Fitting a nanobody to a phage XkdN-like protein

How does a binder take hold of a surface where charged and oily side chains lie side by side? That is the problem posed by this mostly helical site on a phage XkdN-like protein from Clostridium. Covering its aromatic rings and leucines also takes water away from nearby carboxylates, which then need new partners.

Here is the target: MNKMSLEDFIKKGLEKSEGIRKEADIEIEGYGPITFIRPTEDNILEYLDAQANAIKMNKNEEIIGTDYKLLANASKEFIYFSCPFLQNPELHKAWGIKDPLDAPVKAFGVENLAGIAKKIKEAFGDGKKTKEKLKN

And here is the starting nanobody: QVKLEESGGGLVQAGRSLRLSCAASEHLFSFKLLGWFRQAPGKERESVAVIYPDNDKSSYADSVKGRFTISRDNAKKTLYLQMNSLKPEDTAVYYCAAYKGAFRTGYSWGQGTQVTVSS

This is the structural model for those sequences.
Amino acid sequence: MNKMSLEDFIKKGLEKSEGIRKEADIEIEGYGPITFIRPTEDNILEYLDAQANAIKMNKNEEIIGTDYKLLANASKEFIYFSCPFLQNPELHKAWGIKDPLDAPVKAFGVENLAGIAKKIKEAFGDGKKTKEKLKN
Amino acid sequence: QVKLEESGGGLVQAGRSLRLSCAASEHLFSFKLLGWFRQAPGKERESVAVIYPDNDKSSYADSVKGRFTISRDNAKKTLYLQMNSLKPEDTAVYYCAAYKGAFRTGYSWGQGTQVTVSS
């Protein structure tokens, strides 16, 4: 077996980048398919940190609950910055939204935010690729 | 702690212009959303204009579109709102707002600057 050359490493990295899914249509209850864009690395990491920090434990490391406010707020942010529809000022006007970051709650309800954020993360997980690139 | 300081408000006649400035204590590219909000007496605070540093896109409330322009100077850590063709209904306290992100951080707000537009 030969070591990976720099040239081959560069080529494989470019192929991976070209194959990464950048958009996904995700079925959302009550709406149908909605287009989301790939979250930034920072937004993914912040969402993962929020999931971890939402777990409440006692001194024996037993799970005793979930900080739902923390999780809902992190989910709201994760959804907003991945959803062009929610960022659109026409939507804000039509729904009377005064603060753009209220759009995810208005659209989906606070109780559904964590589930939708999870769907977005799963749609853009590592190894997900556009079908066009897979035919290459 | 992010600090935001607005300036440039005042009393102006309808049809005139003002430019608001907001000096930030951090580089502007550290924020996910920067914006100007306003609150008229007896009304809720509302978004007027926002800018997204990652892609430099901006958007505007319908009531100010075409009259107001949000912009920024990254070197000066300053956000601007150019307000042209001012109307009496633009009278409000204007707030600079910065959304840094992370699950625990909401908006940071300036103290506000009064804009009063007379007939």

Every structure and outcome we discuss is a model's prediction, untested by experiment. Residues are numbered sequentially along each chain, with no antibody scheme.

At the outset, the nanobody's Lys32, in CDR1, forms salt bridges with target Glu46 and Glu77. CDR2 meets target Tyr80 and Phe81, CDR3 lies against the helices, and the framework holds the target loop carrying Lys98 and Asp99. All substitutions are in the nanobody, and each mutant is compared with the parent sequence, meaning the best design so far.

We begin with Leu33 to Val in CDR1, plus Ala102 to Pro and Phe103 to Ala in CDR3. Predicted affinity sinks far below that of the parent sequence. In the parent, Leu33 grazes target Tyr80 and Phe81, the Ala102 backbone hydrogen-bonds to target Glu77, and Phe103 rests against target Asp49, Ala50, Asn53 and Leu70. Proline has no amide hydrogen to donate, and alanine cannot fill a ring's space. Either could matter, but the mutant cannot be placed reliably on the target.

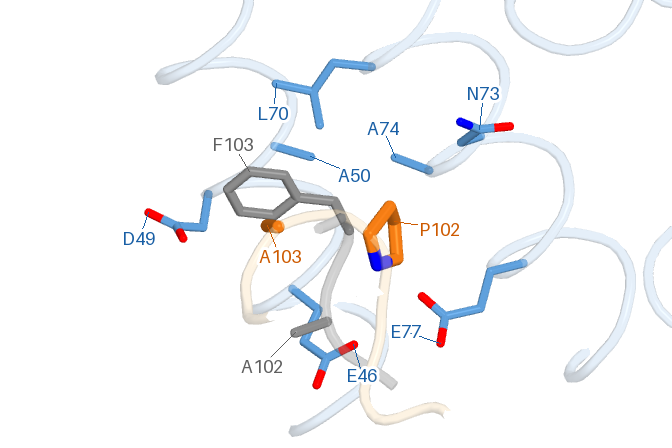
Phe103 to Ala and Ala102 to Pro, with old side chains gray, new ones orange, and target residues, including Asp49, Leu70 and Glu77, blue. Here and below, any dashes link polar atoms that lie close in one sampled model; some don't hold up in repeat predictions, and the text doesn't count them.

Next comes Tyr52 to Asn, in CDR2. Of the two, parent and mutant, the parent is the better predicted binder. Tyrosine hydrogen-bonds to target Tyr80 and lies against both Tyr80 and Phe81, whereas asparagine hardly reaches Phe81. Nanobody Tyr99 also loses its contact with that ring. The lost aromatic packing seems to outweigh new contacts made by nanobody Val50 and Ala102.

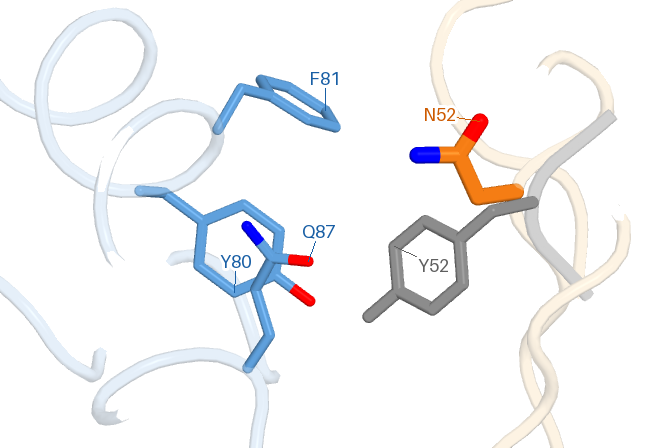
Tyr52 to Asn beside target Tyr80, Phe81 and Gln87.

Now take Leu33 to Val with two CDR3 substitutions, Tyr99 to Val and Tyr107 to Met. The combination is predicted to be very unfavorable for binding. In the parent, Tyr99 hydrogen-bonds to target Glu77 and Tyr107 to target Asp99, and both touch target Leu101. Tyrosine suits such mixed surroundings, offering a hydroxyl to the acid and a ring to the hydrocarbon. Neither replacement can do both, which may be why no dependable complex emerges.

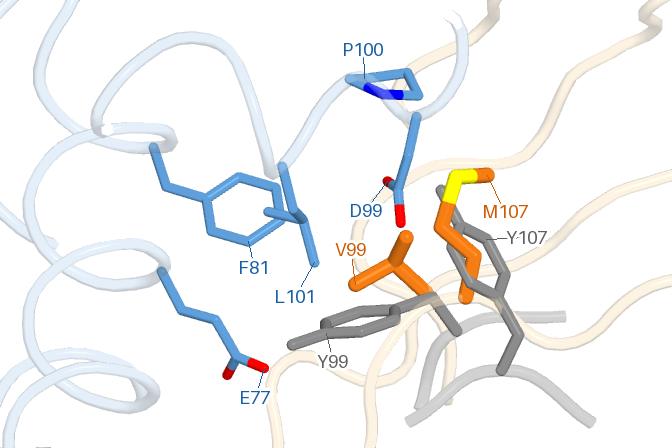
Tyr99 to Val and Tyr107 to Met near target Glu77, Phe81, Asp99 and Leu101.

With Leu33 to Tyr alone, expected affinity falls far below the parent's. Leucine only brushes target Tyr80 and Phe81, and the mutant's position is uncertain, so the contacts explain little. Perhaps leucine supports the neighboring binding loops in a way that tyrosine cannot.

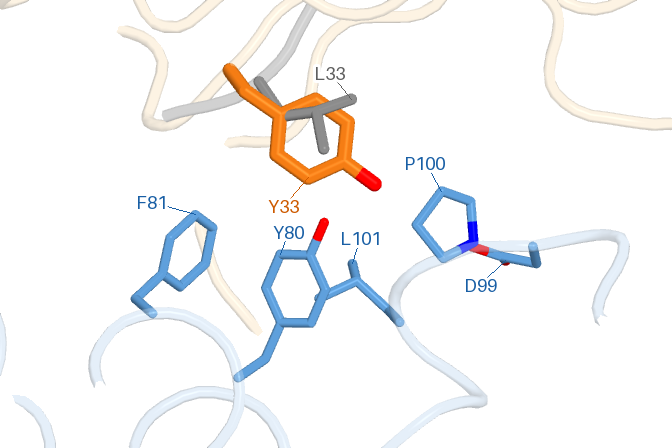
Leu33 to Tyr with target Tyr80, Phe81, Pro100 and Leu101.

Consider Tyr52 to Leu, Tyr99 to Phe and Tyr107 to Gly. Between this mutant and the parent sequence, the prediction favors the parent by a wide margin. The hydroxyls that bonded to target Tyr80, Glu77 and Asp99 are all gone, as is the ring at 107, and no convincing binding arrangement is found. We cannot tell which loss matters most.

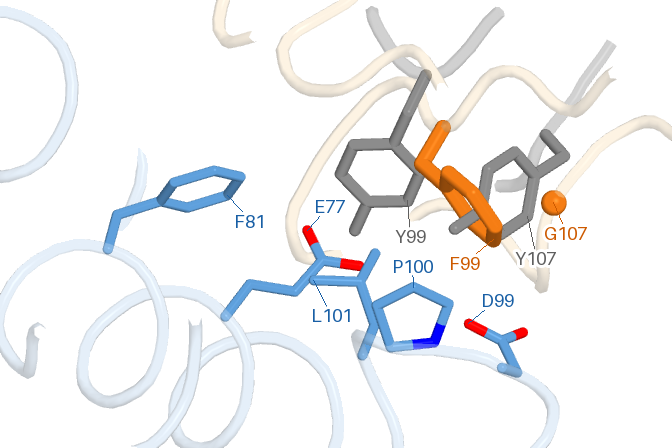
Tyr99 to Phe and Tyr107 to Gly near target Glu77, Phe81, Asp99 and Leu101.

Gly101 to Ser, in CDR3, is predicted to be favorable for binding. Both residues merely skim target Glu46 and Glu77, but nanobody Leu33 now settles against target Phe81, and nanobody Ala102 against target Asn73 and Glu77. Serine allows fewer backbone shapes than glycine, so it may steady the loop. Ser101 joins the parent sequence.

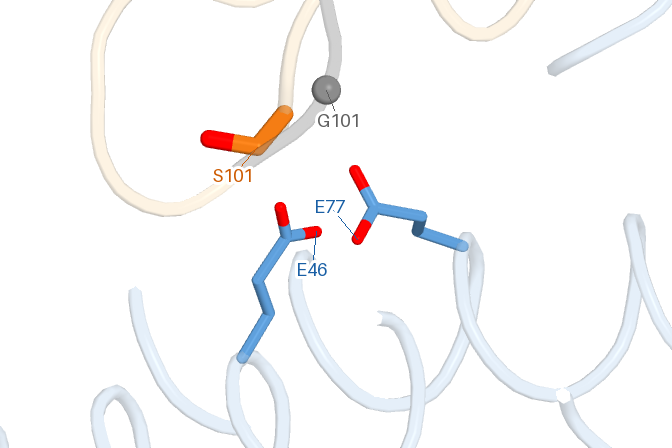
Gly101 to Ser beside target Glu46 and Glu77.

We turn to Tyr52 to Asp and Ser58 to Thr in CDR2, with Phe103 to Arg. Computed affinity drops below the parent's. Arg103 gains a salt bridge to target Asp49 and a hydrogen bond to target Asn53, while giving up Ala50. Thr58 scarcely meets target Pro89, and Asp52 forfeits tyrosine's hold on target Tyr80 and Phe81. Plausibly, the new polar contacts cannot repay the lost packing.

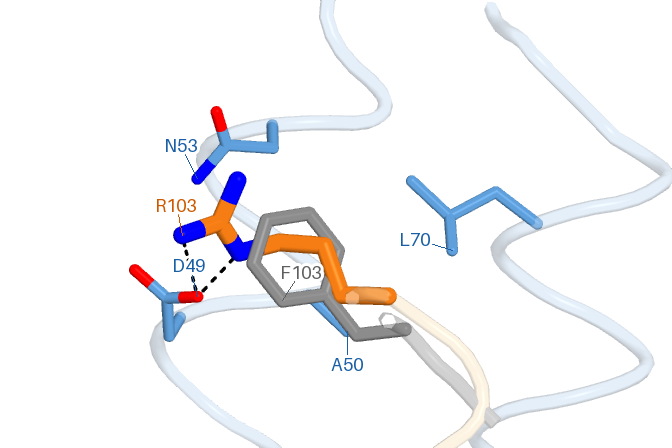
Phe103 to Arg among target Asp49, Ala50, Asn53 and Leu70.

Another mutant combines Val50 to Asp in CDR2 with Phe103 to Ile and Tyr107 to Trp. Of the two sequences, the mutant is the better predicted binder. Trp107 keeps the hydrogen bond to target Asp99 and reaches target Leu101, a contact that Tyr107 no longer makes in the current parent. Ile103 lies on target Asp49 and Ala50, letting go of Asn53 and Leu70, while position 50 stays at the fringe of target Pro100. The larger ring at 107 is a tempting explanation, but nothing isolates it. All three substitutions are carried forward.

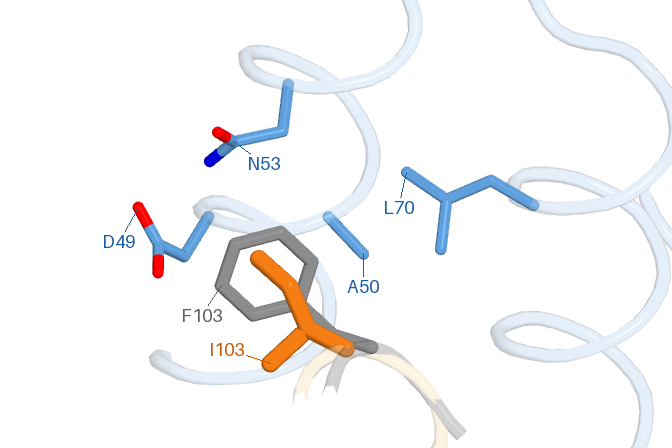
Phe103 to Ile among target Asp49, Ala50, Asn53 and Leu70.

Together, Tyr52 to Val, Ser59 to Phe in CDR2, and Tyr99 to Leu are modelled as strongly unfavorable for binding. Phe59 keeps target Pro89 and adds Gln87, but Val52 makes no lasting contact. Leu99 still lies against target Glu77, Phe81 and Leu101, yet cannot hydrogen-bond to the glutamate. Covering that charge without a partner may be part of the cost.

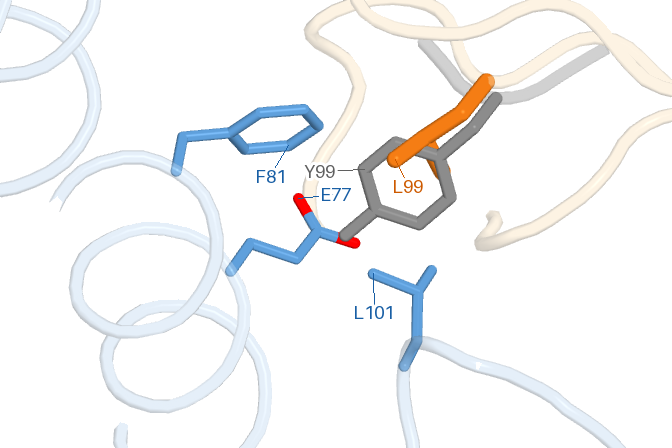
Tyr99 to Leu beside target Glu77, Phe81 and Leu101.

Next are Tyr52 to His, Tyr99 to Pro and Ser101 to Gly. Predicted affinity ends up far below the parent's, with no trustworthy complex to inspect. Proline removes the side chain that spanned target Glu77, Phe81 and Leu101, and glycine undoes an earlier gain, so CDR3 may lose both grip and shape. Histidine's share is unknown.

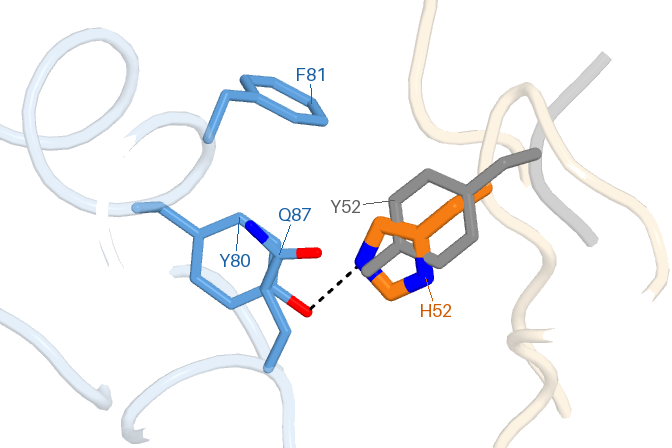
Tyr52 to His beside target Tyr80, Phe81 and Gln87.

What about Tyr52 to Phe, Ile103 to Tyr and Trp107 to Arg? Neither mutant nor parent is clearly the better predicted binder. Phe52 loses target Tyr80 but retains Phe81 and Gln87. Tyr103 trades target Asp49 for Leu70. Arg107 forms a salt bridge with target Asp99 and still touches Leu101, apparently doing tryptophan's job by other means. Gains and losses may cancel, and the parent sequence stays.

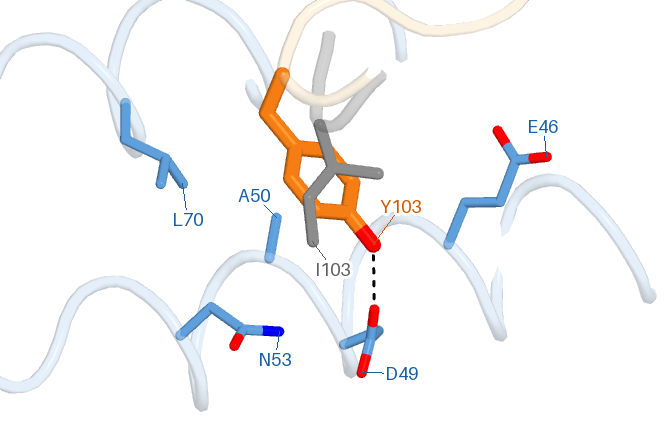
Ile103 to Tyr near target Asp49, Ala50 and Leu70.

The set Lys32 to Ala, Tyr99 to Leu and Ile103 to Met is predicted to be highly unfavorable for binding. Alanine cannot reproduce lysine's hydrogen bond to target Asn43 or its salt bridge to target Glu46, and leucine offers target Glu77 no hydroxyl. Stranding these acids is a likely cause, though the modelled complex is too uncertain to confirm that or to judge methionine.

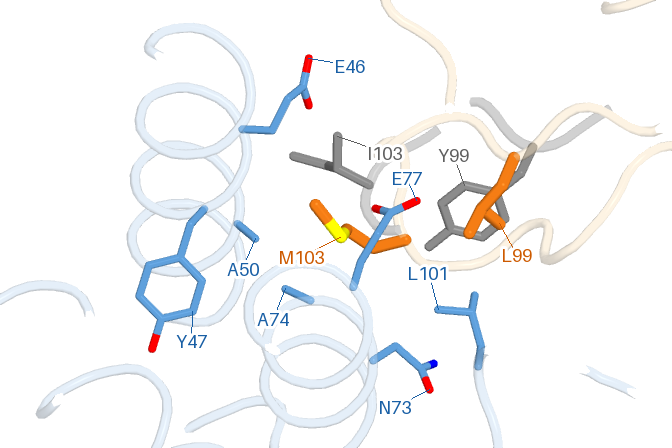
Ile103 to Met and Tyr99 to Leu with target Glu46, Ala50, Glu77 and Leu101.

Now we have Asp50 to Leu, Ser59 to Thr and Ala102 to Pro. Expected affinity sinks below the parent's. Leu50 makes only glancing contacts, and Thr59 adds a hydrogen bond to the backbone of target Gln87. Pro102, however, loses the backbone hydrogen bond to target Glu77. In the nanobody framework, Phe37 parts from target Asp99, and Glu46 loses its salt bridge to target Lys98. The whole nanobody may be sitting a little differently.

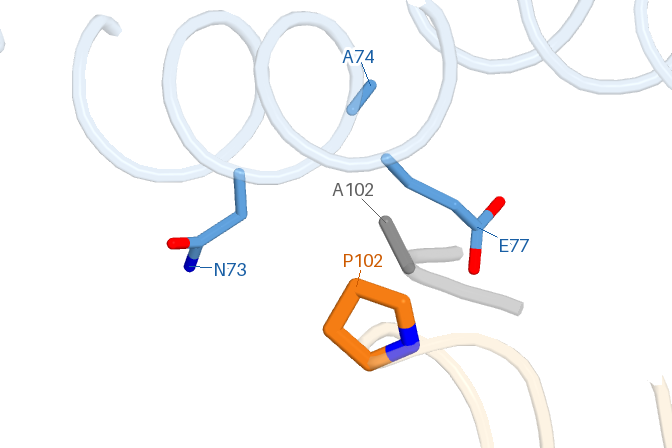
Ala102 to Pro beside target Asn73, Ala74 and Glu77.

Take Tyr52 to Asn together with Arg104 to Tyr and Thr105 to Gly in CDR3. Of parent and mutant, the better predicted binder is the mutant, and all three substitutions are kept. The contacts do not explain this. Asn52 gives up tyrosine's interactions with target Tyr80, Phe81 and Gln87, and positions 104 and 105 have no persistent target contact before or after. Since Asn52 alone was unfavorable in an earlier parent, its effect may depend on context, or a change in CDR3 shape may more than pay for it.

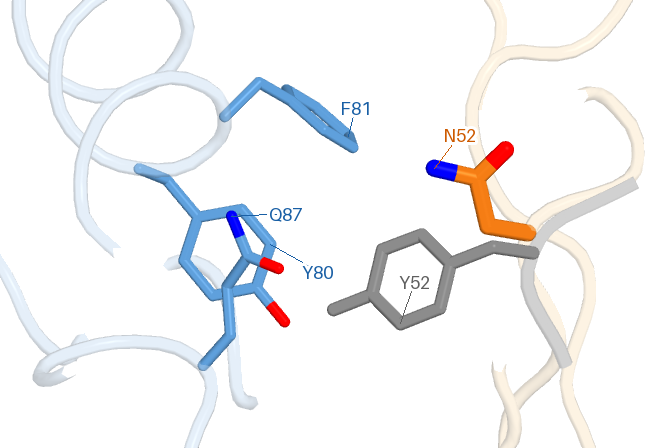
Tyr52 to Asn with target Tyr80, Phe81 and Gln87.

Tyr99 to Lys, by itself, is computed to be very unfavorable for binding. Tyrosine hydrogen-bonds to target Glu77 while covering Phe81 and Leu101, and with lysine the nanobody finds no well-defined placement. A positive charge could in principle pair with the glutamate, but a flexible chain is presumably a poor substitute for the ring.

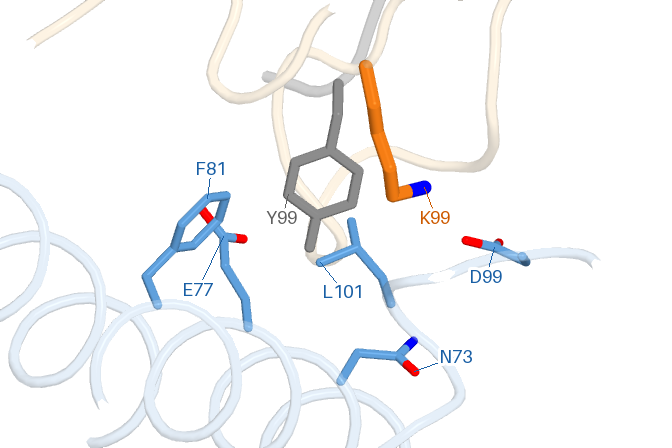
Tyr99 to Lys near target Glu77, Phe81 and Leu101.

With Leu33 to Phe, Tyr99 to Lys and Ser101 to Val, predicted affinity falls far below the parent's. Leu33 and Ser101 touch the target only lightly in the parent, and the mutant's contacts cannot be read with confidence. Lys99 was damaging enough alone, so we learn little about its companions.

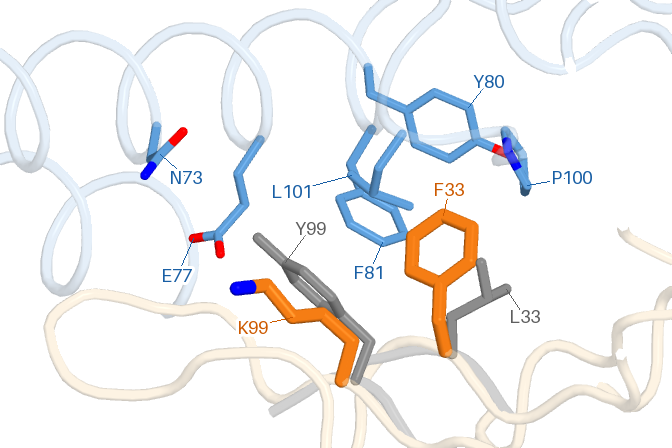
Tyr99 to Lys and Leu33 to Phe, laid onto the parent's pose, near target Glu77, Tyr80, Phe81 and Leu101.

The best design overall therefore carries Val50 to Asp, Tyr52 to Asn, Gly101 to Ser, Phe103 to Ile, Arg104 to Tyr, Thr105 to Gly and Tyr107 to Trp. It is predicted to bind far better than the starting nanobody, and its interface is modelled with confidence.

Its sequence is: QVKLEESGGGLVQAGRSLRLSCAASEHLFSFKLLGWFRQAPGKERESVADINPDNDKSSYADSVKGRFTISRDNAKKTLYLQMNSLKPEDTAVYYCAAYKSAIYGGWSWGQGTQVTVSS

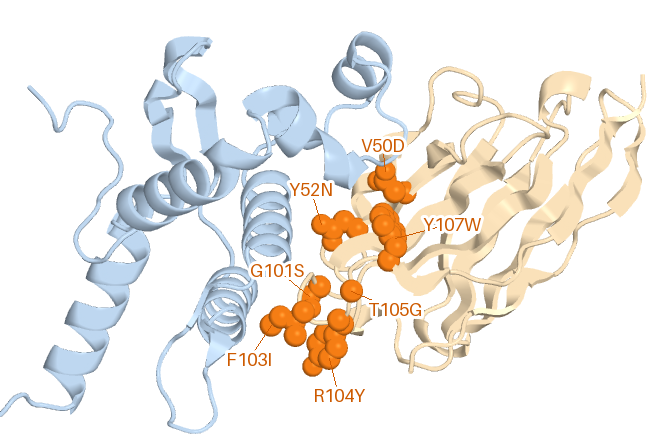
The whole final complex, with the target pale blue, the nanobody pale orange, and side chains that differ from the start as orange spheres.

So what does this target want? The predictions favor side chains that satisfy an acid while covering the hydrophobic surface beside it. On the nanobody, that means Tyr99 for target Glu77, Phe81 and Leu101, and a large hydrogen-bond donor such as tryptophan at 107 for target Asp99 and Leu101. The favored designs also keep Lys32 facing target Asn43 and Glu46, serine at 101, a backbone at 102 free to bond to target Glu77, and a sizeable hydrophobic residue at 103 over target Ala50. Nanobody Phe37, Glu46, Ser47, Ser59 and Asp62 complete the interface along target Pro89, Lys93, Lys98 and Asp99, although none is tested alone.

The predictions argue against replacing nanobody Tyr99 or the inconspicuous Leu33 and, less directly, against proline at 102 or stripping away the donors at 32 and 107. Position 52 depends on its company: tyrosine beats asparagine as a single change, yet the best predicted binder carries asparagine alongside Tyr104 and Gly105.